# Fitting a nanobody to an S1 motif protein

The chemical problem at this site was to cover exposed hydrophobic side chains while also satisfying the backbone groups and carboxylates beside them. Burying the former releases water favorably, but burying the latter without a partner is costly. The target was an S1 motif domain-containing protein from Rhagoletis zephyria, and the binder a 114-residue nanobody. All structures and binding effects here were computed, not measured.

Target sequence: MFYHISLEYNVFVHPKDLGPNVLETVKNKLSSEIVGTCNEKYGFIIIVTTIDSIDNGVIQIGGTINYLVKYKAIVFTIFNGEVLNAVVSQVTKVGIFCEIGMVTCFIPKKYISDSESKIIEKDSEILVKIMGCRVDTNIFCIGSLIESQRDSHFRSDTILKVK

Starting nanobody: QVQLVESGGGLVQAEGSLRLSCLVSGDYLYSLYMGWYRQAPGKQREFVARIELFGKINYADSVRGRFTISKDNSKKTLYLQMGSLQPEDTAVYYCRLLGTEVYWGQGTQVTVSS

Predicted structure:
């Protein structure tokens, strides 16, 4: 789900934004342009944790300056075969839509028993096995419902002790 | 290593208000959801409200317009402002984090008298 990885990004700066604070400008543009975006390779970029380097600017045709930034970020992504906690967003005749954070997952009706379909409603927490995902500007998955057990670690009523 | 501590519950008259707090402590990294659930005697635990990582908020239909969820990242605290309380809101209220791992608080009792 959450991963800490090293990434690169080209930040383009217009000459009017050049000045003694250009490195701050590059850092701010990096965060504003990448955080919350979805990438086929890495999923959603949640937060930039470190900036490892900013290369010297390279003037482009048209006069903008390209800064290559190497950084580390926390990303959110989903792999096939993962079993994840999801929240039901909609129950339909053809299946269940649920959310795994910012990711939408569909569970076809054929993977849902009649007994399960009667008790699952909007805002239910369910276990989903990921069967496949499509990634573009968002992540959309197909999953199968895993039968929830009351005493499983996933749905446990365990309460953390306070010292 | 994450601990959730609820506070702010108690006895209140119908139409009254309470503010619940949930202090998050320990090695907290990231969560997809922070939220509140409740369990009335003899009933299953039910969803009340949640706030997502990027600030999207959802409420159960039964509390929409009466309850407000919020968080204060500097205090690592999740809040539930409950207004126009009714006897049906009587329950133990639980704080929940859902991320890489899932956590529940110990709960705080809310009792609404008629």
């Amino acid at each position: 789900m959450f991963y800490h990885i090293s990434l690169e990004y080209n930040v383009f700066v217009h000459p009017k934004d050049l000045g003694p604070n250009v490195l701050e400008t590059v850092k701010n543009k990096l965060s504003s342009e990448i955080v919350g975006t979805c990438n086929e390779k890495y999923g959603f970029i949640i937060i930039v944790t470190t900036i490892d380097s900013i290369d010297n600017g390279v003037i482009q045709i048209g006069g903008t300056i390209n800064y290559l930034v190497k950084y580390k970020a926390i990303v959110f992504t989903i792999f096939n075969g993962e079993v994840l906690n999801a929240v039901v967003s909609q129950v339909t005749k053809v299946g269940i839509f649920c959310e795994i954070g910012m990711v939408t997952c569909f569970i076809p009706k054929k993977y849902i028993s009649d007994s399960e379909s009667k008790i699952i409603e909007k805002d239910s927490e369910i276990l989903v096995k990921i069967m496949g995902c499509r990634v573009d500007t968002n992540i959309f998955c197909i999953g199968s419902l895993i039968e929830s057990q009351r005493d499983s670690h996933f749905r446990s009523d365990t309460i953390l002790k306070v010292k | 290593q994450v601990q959730l501590v609820e506070s702010g519950g108690g006895l209140v008259q119908a139409e009254g208000s309470l503010r619940l707090s949930c202090l998050v402590s320990g090695d907290y990294l990231y969560s997809l959801y922070m939220g509140w659930y409740r369990q009335a005697p003899g009933k299953q635990r039910e969803f009340v409200a949640r706030i997502e990582l990027f600030g999207k908020i959802n409420y159960a239909d039964s509390v929409r317009g009466r309850f407000t969820i919020s968080k204060d990242n500097s205090k690592k605290t999740l809040y539930l402002q409950m207004g126009s309380l009714q006897p049906e809101d009587t329950a133990v209220y639980y704080c929940r984090l859902l991320g890489t791992e899932v956590y529940w608080g110990q709960g705080t009792q809310v009792t609404v008298s008629s």

Numbering runs sequentially along each chain, with no antibody scheme. Mutations are always in the binder, and each variant was built on and compared with the baseline, the best design up to then.

## F54L/R96H/L98F

When F54L/R96H/L98F was introduced, the predicted complex was much weaker. In the baseline, F54 lay against target V35, G36, I46 and M102, R96 formed a salt bridge with target E125, and L98 rested on target N85. The variant could not be placed reliably, so its contacts are unknown. Histidine is short and usually neutral, making loss of the salt bridge one plausible cause.

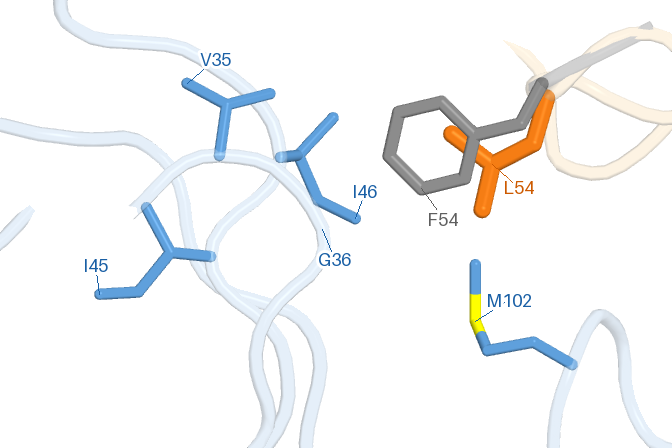
F54L overlaid on the baseline pose near target V35, G36, I46 and M102, with the old side chain gray, the new one orange and target residues blue. Throughout, dashed lines are the polar contacts of just the one model drawn; the discussion ignores those that don't recur across predictions.

## Y30M/R96Y

Predicted binding after Y30M/R96Y was reduced. Y30 had covered a hydrophobic patch formed by target F2, I47 and I74. Methionine kept the nonpolar character without the flat ring, while tyrosine at 96 offered target E125 no positive charge. No dependable pose emerged, and either mutation could have been responsible.

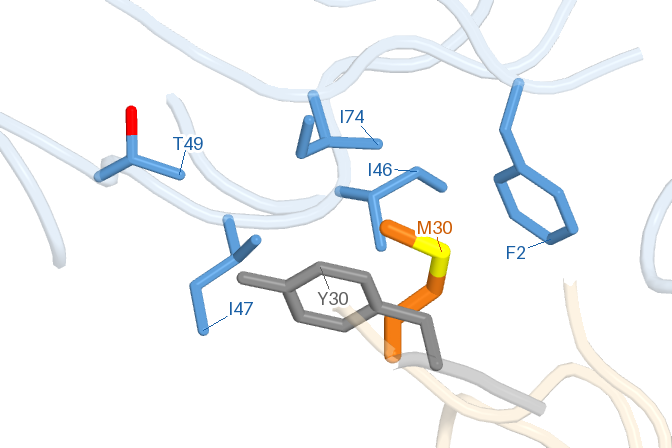
Y30M near target F2, I47 and I74.

## Y30A/Y33L/L53M

What Y30A/Y33L/L53M did to modelled binding was reduce it. Y33 had packed against target V87 and G101 and hydrogen-bonded to the G101 backbone, which a leucine side chain cannot do. Alanine removed the ring at 30, and methionine replaced the leucine touching target I46. The binding geometry was unresolved, but losing both tyrosines seemed the likelier problem.

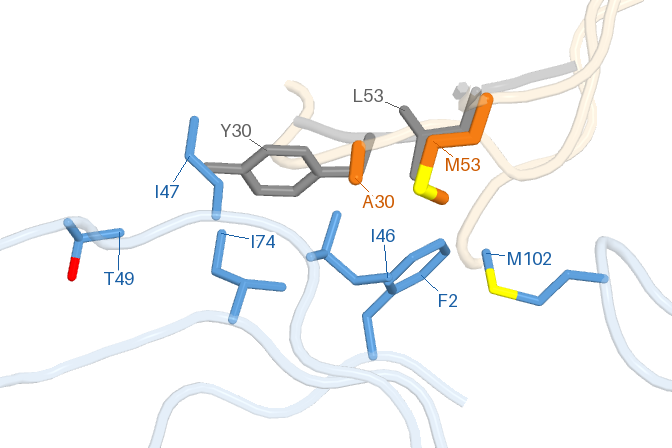
Y30A and L53M near target F2, I46, I47, I74 and M102.

## S31K/L32F

Versus the baseline, S31K/L32F was predicted to be the weaker binder. S31 had only grazed target F2, whereas L32 nestled among target M1, F2, F76, I100 and G101. A rigid ring may have fitted that space poorly, and lysine brought charge near a hydrophobic surface. Without a trustworthy pose, both explanations remained guesses.

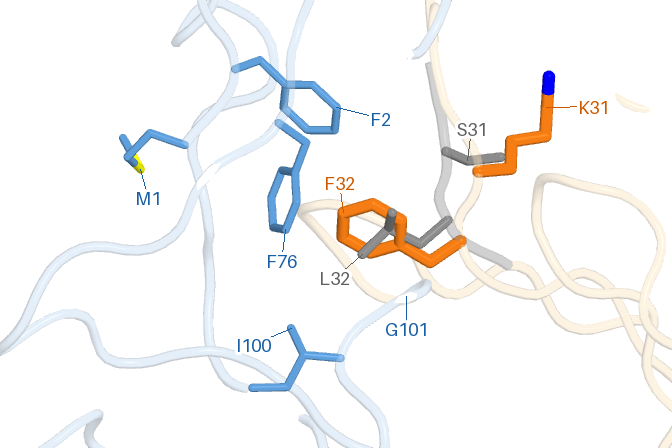
L32F and S31K near target M1, F2, F76, I100 and G101.

## L32F/L53F/F54G/V102Y

The L32F/L53F/F54G/V102Y variant showed much poorer predicted binding, and it settled into no clear orientation. Glycine removed the side chain that had covered the surface around target I46 and M102. Rings also replaced L32, L53 and V102, the last of which had brushed target N85, H153 and F154. A gap at 54 plus crowding elsewhere could account for the result.

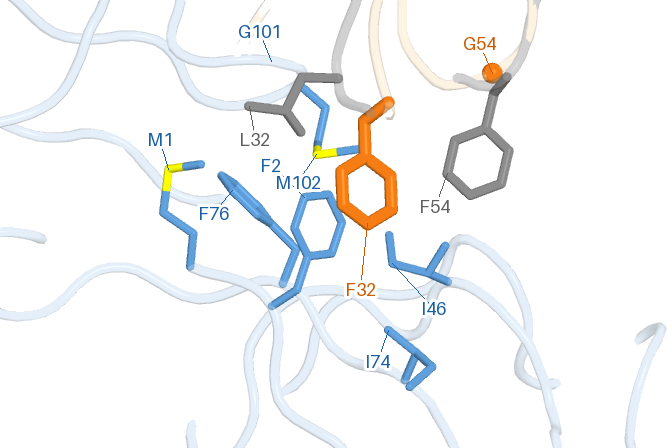
L32F and F54G overlaid on the baseline pose near target F2, I46, F76, G101 and M102.

## Y30W/L53Y/Y103A

The computed binding verdict for Y30W/L53Y/Y103A was a large decline. Y103 had made no lasting target contact, so suspicion fell on the larger rings at 30, beside target F2, I47 and I74, and at 53, beside target I46. Those surfaces may not have accommodated the bulk, though no reliable complex was available to check.

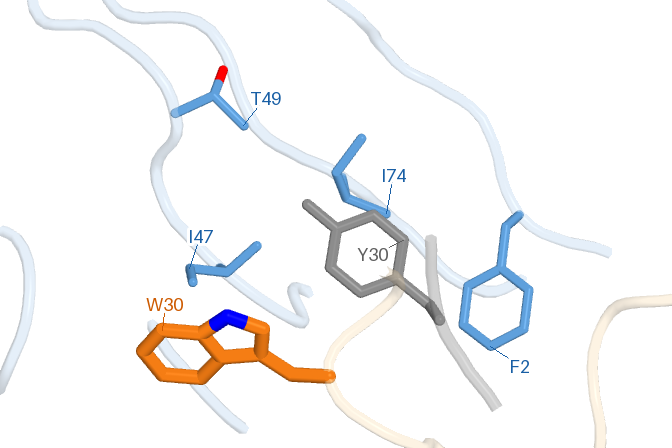
Y30W overlaid on the baseline pose near target F2, I47 and I74.

## F54N/R96S

With F54N/R96S introduced, the modelled complex was much weaker, and its arrangement was uncertain. Asparagine put a polar amide where F54 had covered hydrophobic target surface, and serine lacked the charge and reach to pair with target E125 as R96 had. Both were chemically plausible liabilities.

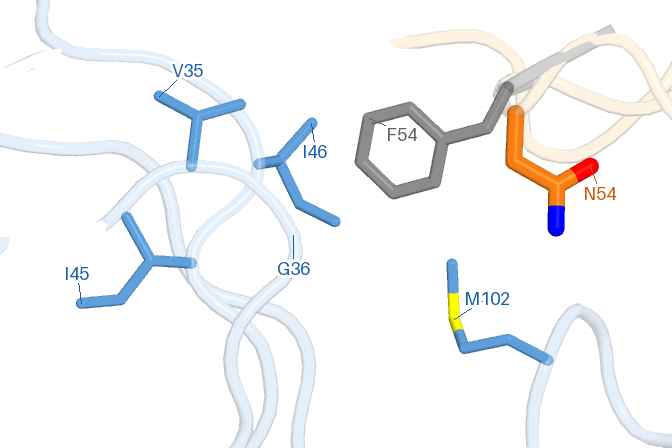
F54N overlaid on the baseline pose near target V35, G36, I46 and M102.

## L53P/V102A

Predicted binding after L53P/V102A was greatly improved, and this became the baseline. Where L53 had touched target I46, P53 packed against target G101 and M102. A102 kept only a light touch on target N85, leaving H153 and F154 behind.

The binder also repositioned. Its N58 hydrogen-bonded to target D123, L98 reached target E125, and the G99 backbone hydrogen-bonded to target N85. L32 left target M1, and an unfavorable approach between binder R64 and target K122 disappeared. Proline may have stiffened CDR2 in a useful shape, or alanine may have let CDR3 settle closer; their contributions were not separated.

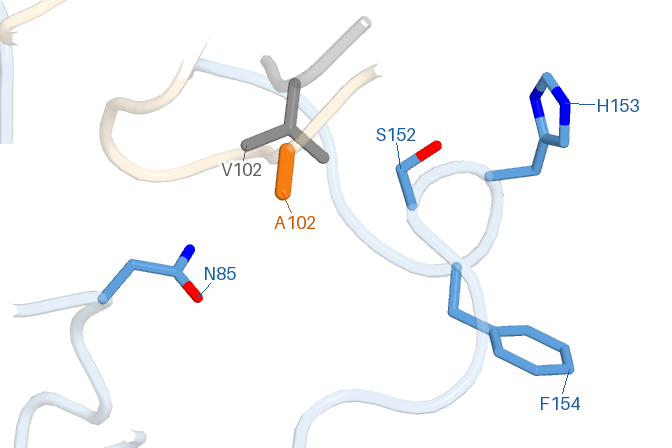
V102A near target N85, H153 and F154.

## L32Y/G99N

What L32Y/G99N did to predicted binding was reduce it. Y32 kept the leucine's packing partners and added a hydrogen bond to the target N85 backbone. However, N99 only skimmed target F2 and N85, losing the backbone hydrogen bond that glycine had made. In the shifted pose, L29 gained target I47 and Y33 gained target E99, but N58 lost its bond to target D123. The new contacts apparently did not repay the losses.

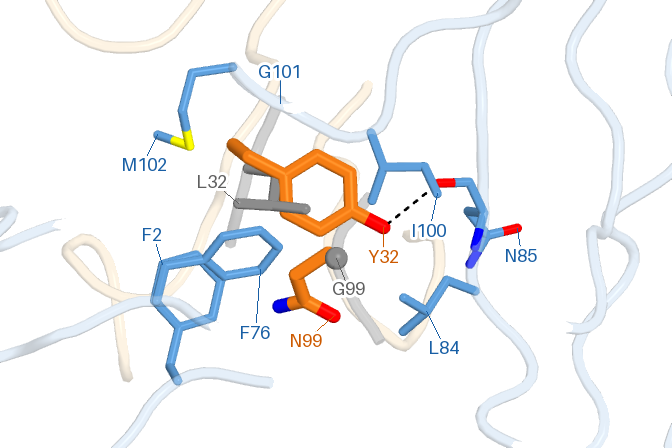
L32Y and G99N near target F2, F76, N85, I100 and G101.

## E52N/F54L/E101G

Versus the baseline, E52N/F54L/E101G was the stronger binder by prediction, and it was carried forward. E52 had no stable contact, while N52 lightly touched target G101 and M102. L54 retained target G36, F44, I46 and M102, giving up V35. Position 101 stayed peripheral, grazing target N85, T158 and L160 instead of N85 and S156.

As the pose adjusted, Y33 gained a hydrogen bond to target E99, and K56 recovered a salt bridge to it that the starting design had made. P53 traded target G101 for I46, and N58 lost its bond to target D123. Removing two glutamates probably suited this acidic site, especially as E52 had originally sat near target E99. Leucine was evidently tolerated at 54, so its earlier showing may have reflected the accompanying mutations or the different baseline.

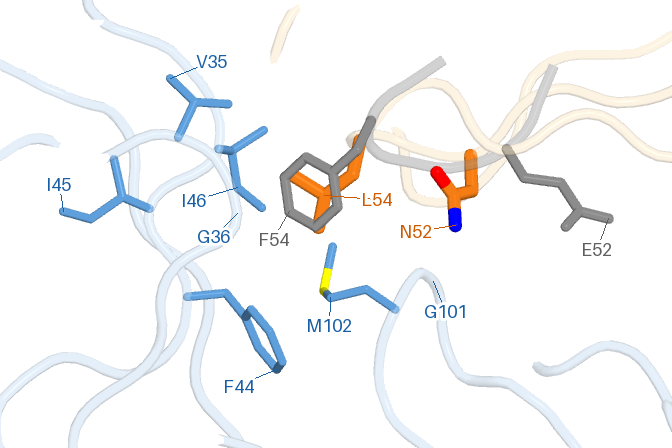
F54L and E52N near target G36, F44, I46, G101 and M102.

## Y30D/Y33S/R50K/Y103Q

The Y30D/Y33S/R50K/Y103Q variant showed far poorer computed binding and no credible pose. Aspartate put charge where Y30 had covered target F2 and I74. Serine was probably too short to reproduce the packing and hydrogen bonds of Y33 around target V87, E99 and G101. Lysine kept the charge of R50, which had touched target V87 and paired with D123, but changed its geometry. Y103 had been off the interface.

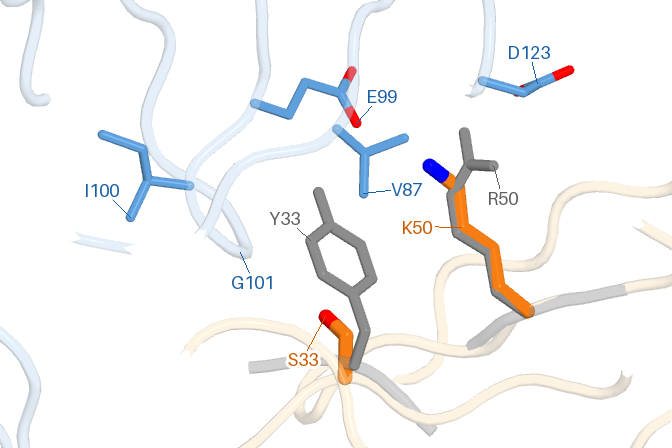
Y33S and R50K overlaid on the baseline pose near target V87, E99, G101 and D123.

## Y33G/L54I/R96K

The predicted binding verdict for Y33G/L54I/R96K was much worse. G33 lost all the tyrosine's contacts. I54 kept target G36 and M102 but missed F44 and I46, perhaps because isoleucine branches closer to the backbone. K96 preserved the salt bridge to target E125.

The binder moved, pulling L29, L32 and L98 off target I74, I100 and N85, respectively. R50 gained a salt bridge to target E99, but R64 again approached target K122. Lost packing seemed a better explanation than the charge-preserving swap.

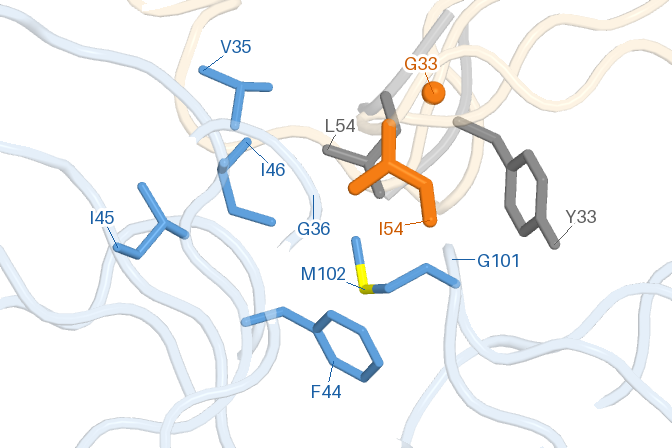
L54I and Y33G near target G36, F44, I46, G101 and M102.

## L29P/S31N/Y33S/K56R

When L29P/S31N/Y33S/K56R was introduced, the predicted complex was far weaker and could not be positioned with confidence. Proline replaced a leucine resting on target I74 and may have distorted CDR1. S31N altered a marginal contact with target F2, and K56R kept the charge that had paired with target E99. Removing Y33 was again a leading suspect, though never tested alone.

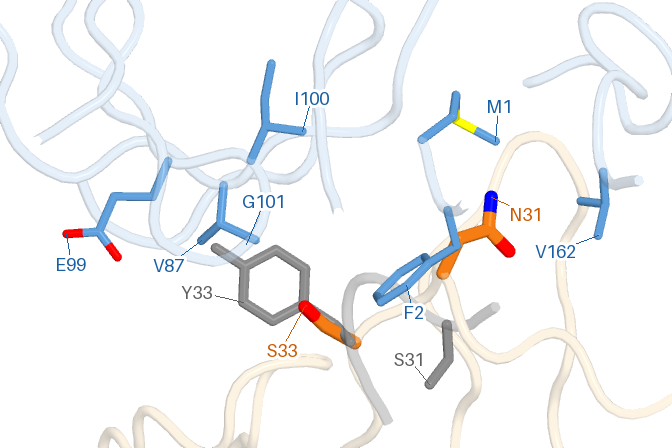
Y33S and S31N near target F2, V87, E99 and G101.

## Y28F/S31A/M34L/I57T

Modelled binding after Y28F/S31A/M34L/I57T was improved, making this the baseline. Positions 28, 34 and 57 had no persistent target contact before or after, and A31 grazed target F2 just as serine had. Elsewhere, L32 gained packing on target N85, and N52 and P53 on target G101. The mutated residues' own contacts did not explain the gain; an indirect effect on loop shape was possible.

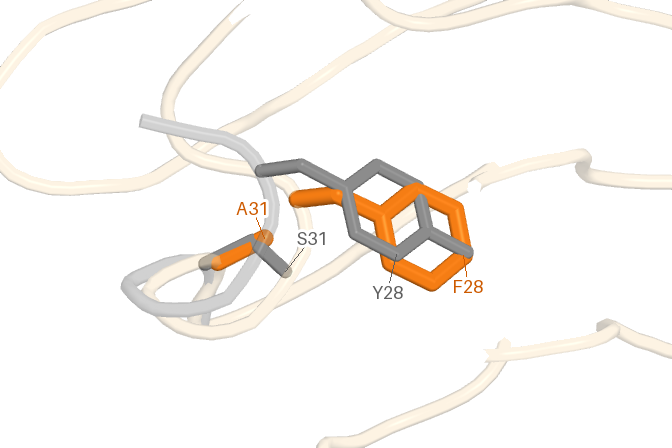
S31A and Y28F, with no target residue close enough to be drawn.

## L29N/L98Y/G99D/Y103R

What L29N/L98Y/G99D/Y103R did to predicted binding was reduce it sharply. N29 touched target I47 as well as I74. Y98 hydrogen-bonded to target E125 but lost the leucine's packing on N85. D99 kept the backbone bond to target N85, R103 stayed out of contact, and the pose shifted P53 away from target G101. These changes hardly explained so large a drop. Placing an amide against isoleucines and adding a carboxylate near an acidic surface may have contributed.

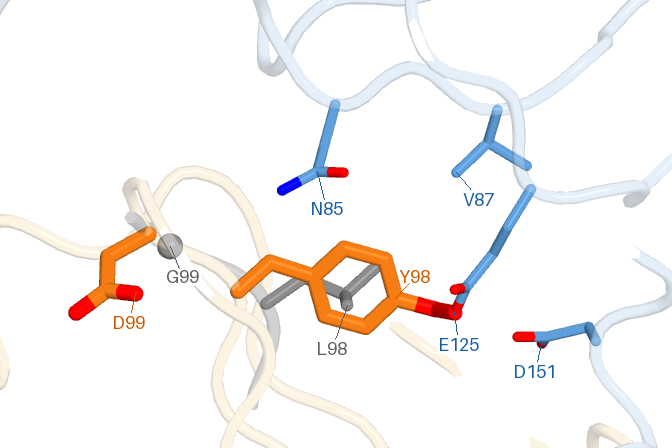
L98Y and G99D near target N85, V87, E125 and D151.

## The resulting design

The best design combined L53P/V102A, E52N/F54L/E101G and Y28F/S31A/M34L/I57T. It was predicted to bind far better than the start, with a confidently modelled interface.

Final sequence: QVQLVESGGGLVQAEGSLRLSCLVSGDFLYALYLGWYRQAPGKQREFVARINPLGKTNYADSVRGRFTISKDNSKKTLYLQMGSLQPEDTAVYYCRLLGTGAYWGQGTQVTVSS

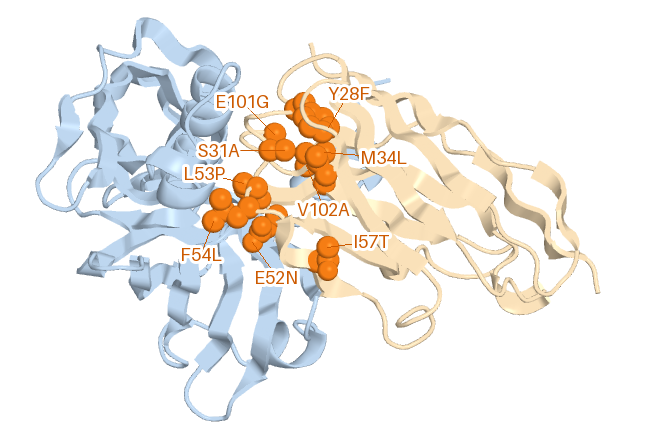
The final complex, with the target pale blue, the binder pale orange and side chains that differ from the start as orange spheres.

## What this target wants

The predictions favored closely fitted hydrophobic side chains: binder L29 and Y30 over target I74 and F2, L32 among target F2, F76 and I100, and P53 and L54 around target I46 and M102. Binder Y33 supplied both packing and hydrogen bonds to the backbone of target E99 and G101.

They also favored positive partners for the acids, with binder R50, K56 and R96 meeting target D123, E99 and E125, respectively. Framework F47 and Y37 supported the contacts at target D123 and E125, while binder L98 and the G99 backbone engaged target N85. Neutral or small residues at binder 52, 101 and 102 accompanied predicted gains.

Modelled binding suffered in variants that replaced binder Y30, Y33 or G99, put aromatic rings at 32 or 53, made 54 tiny or polar, or removed the charge at 96. Because every variant combined mutations, these are patterns across designs rather than isolated effects.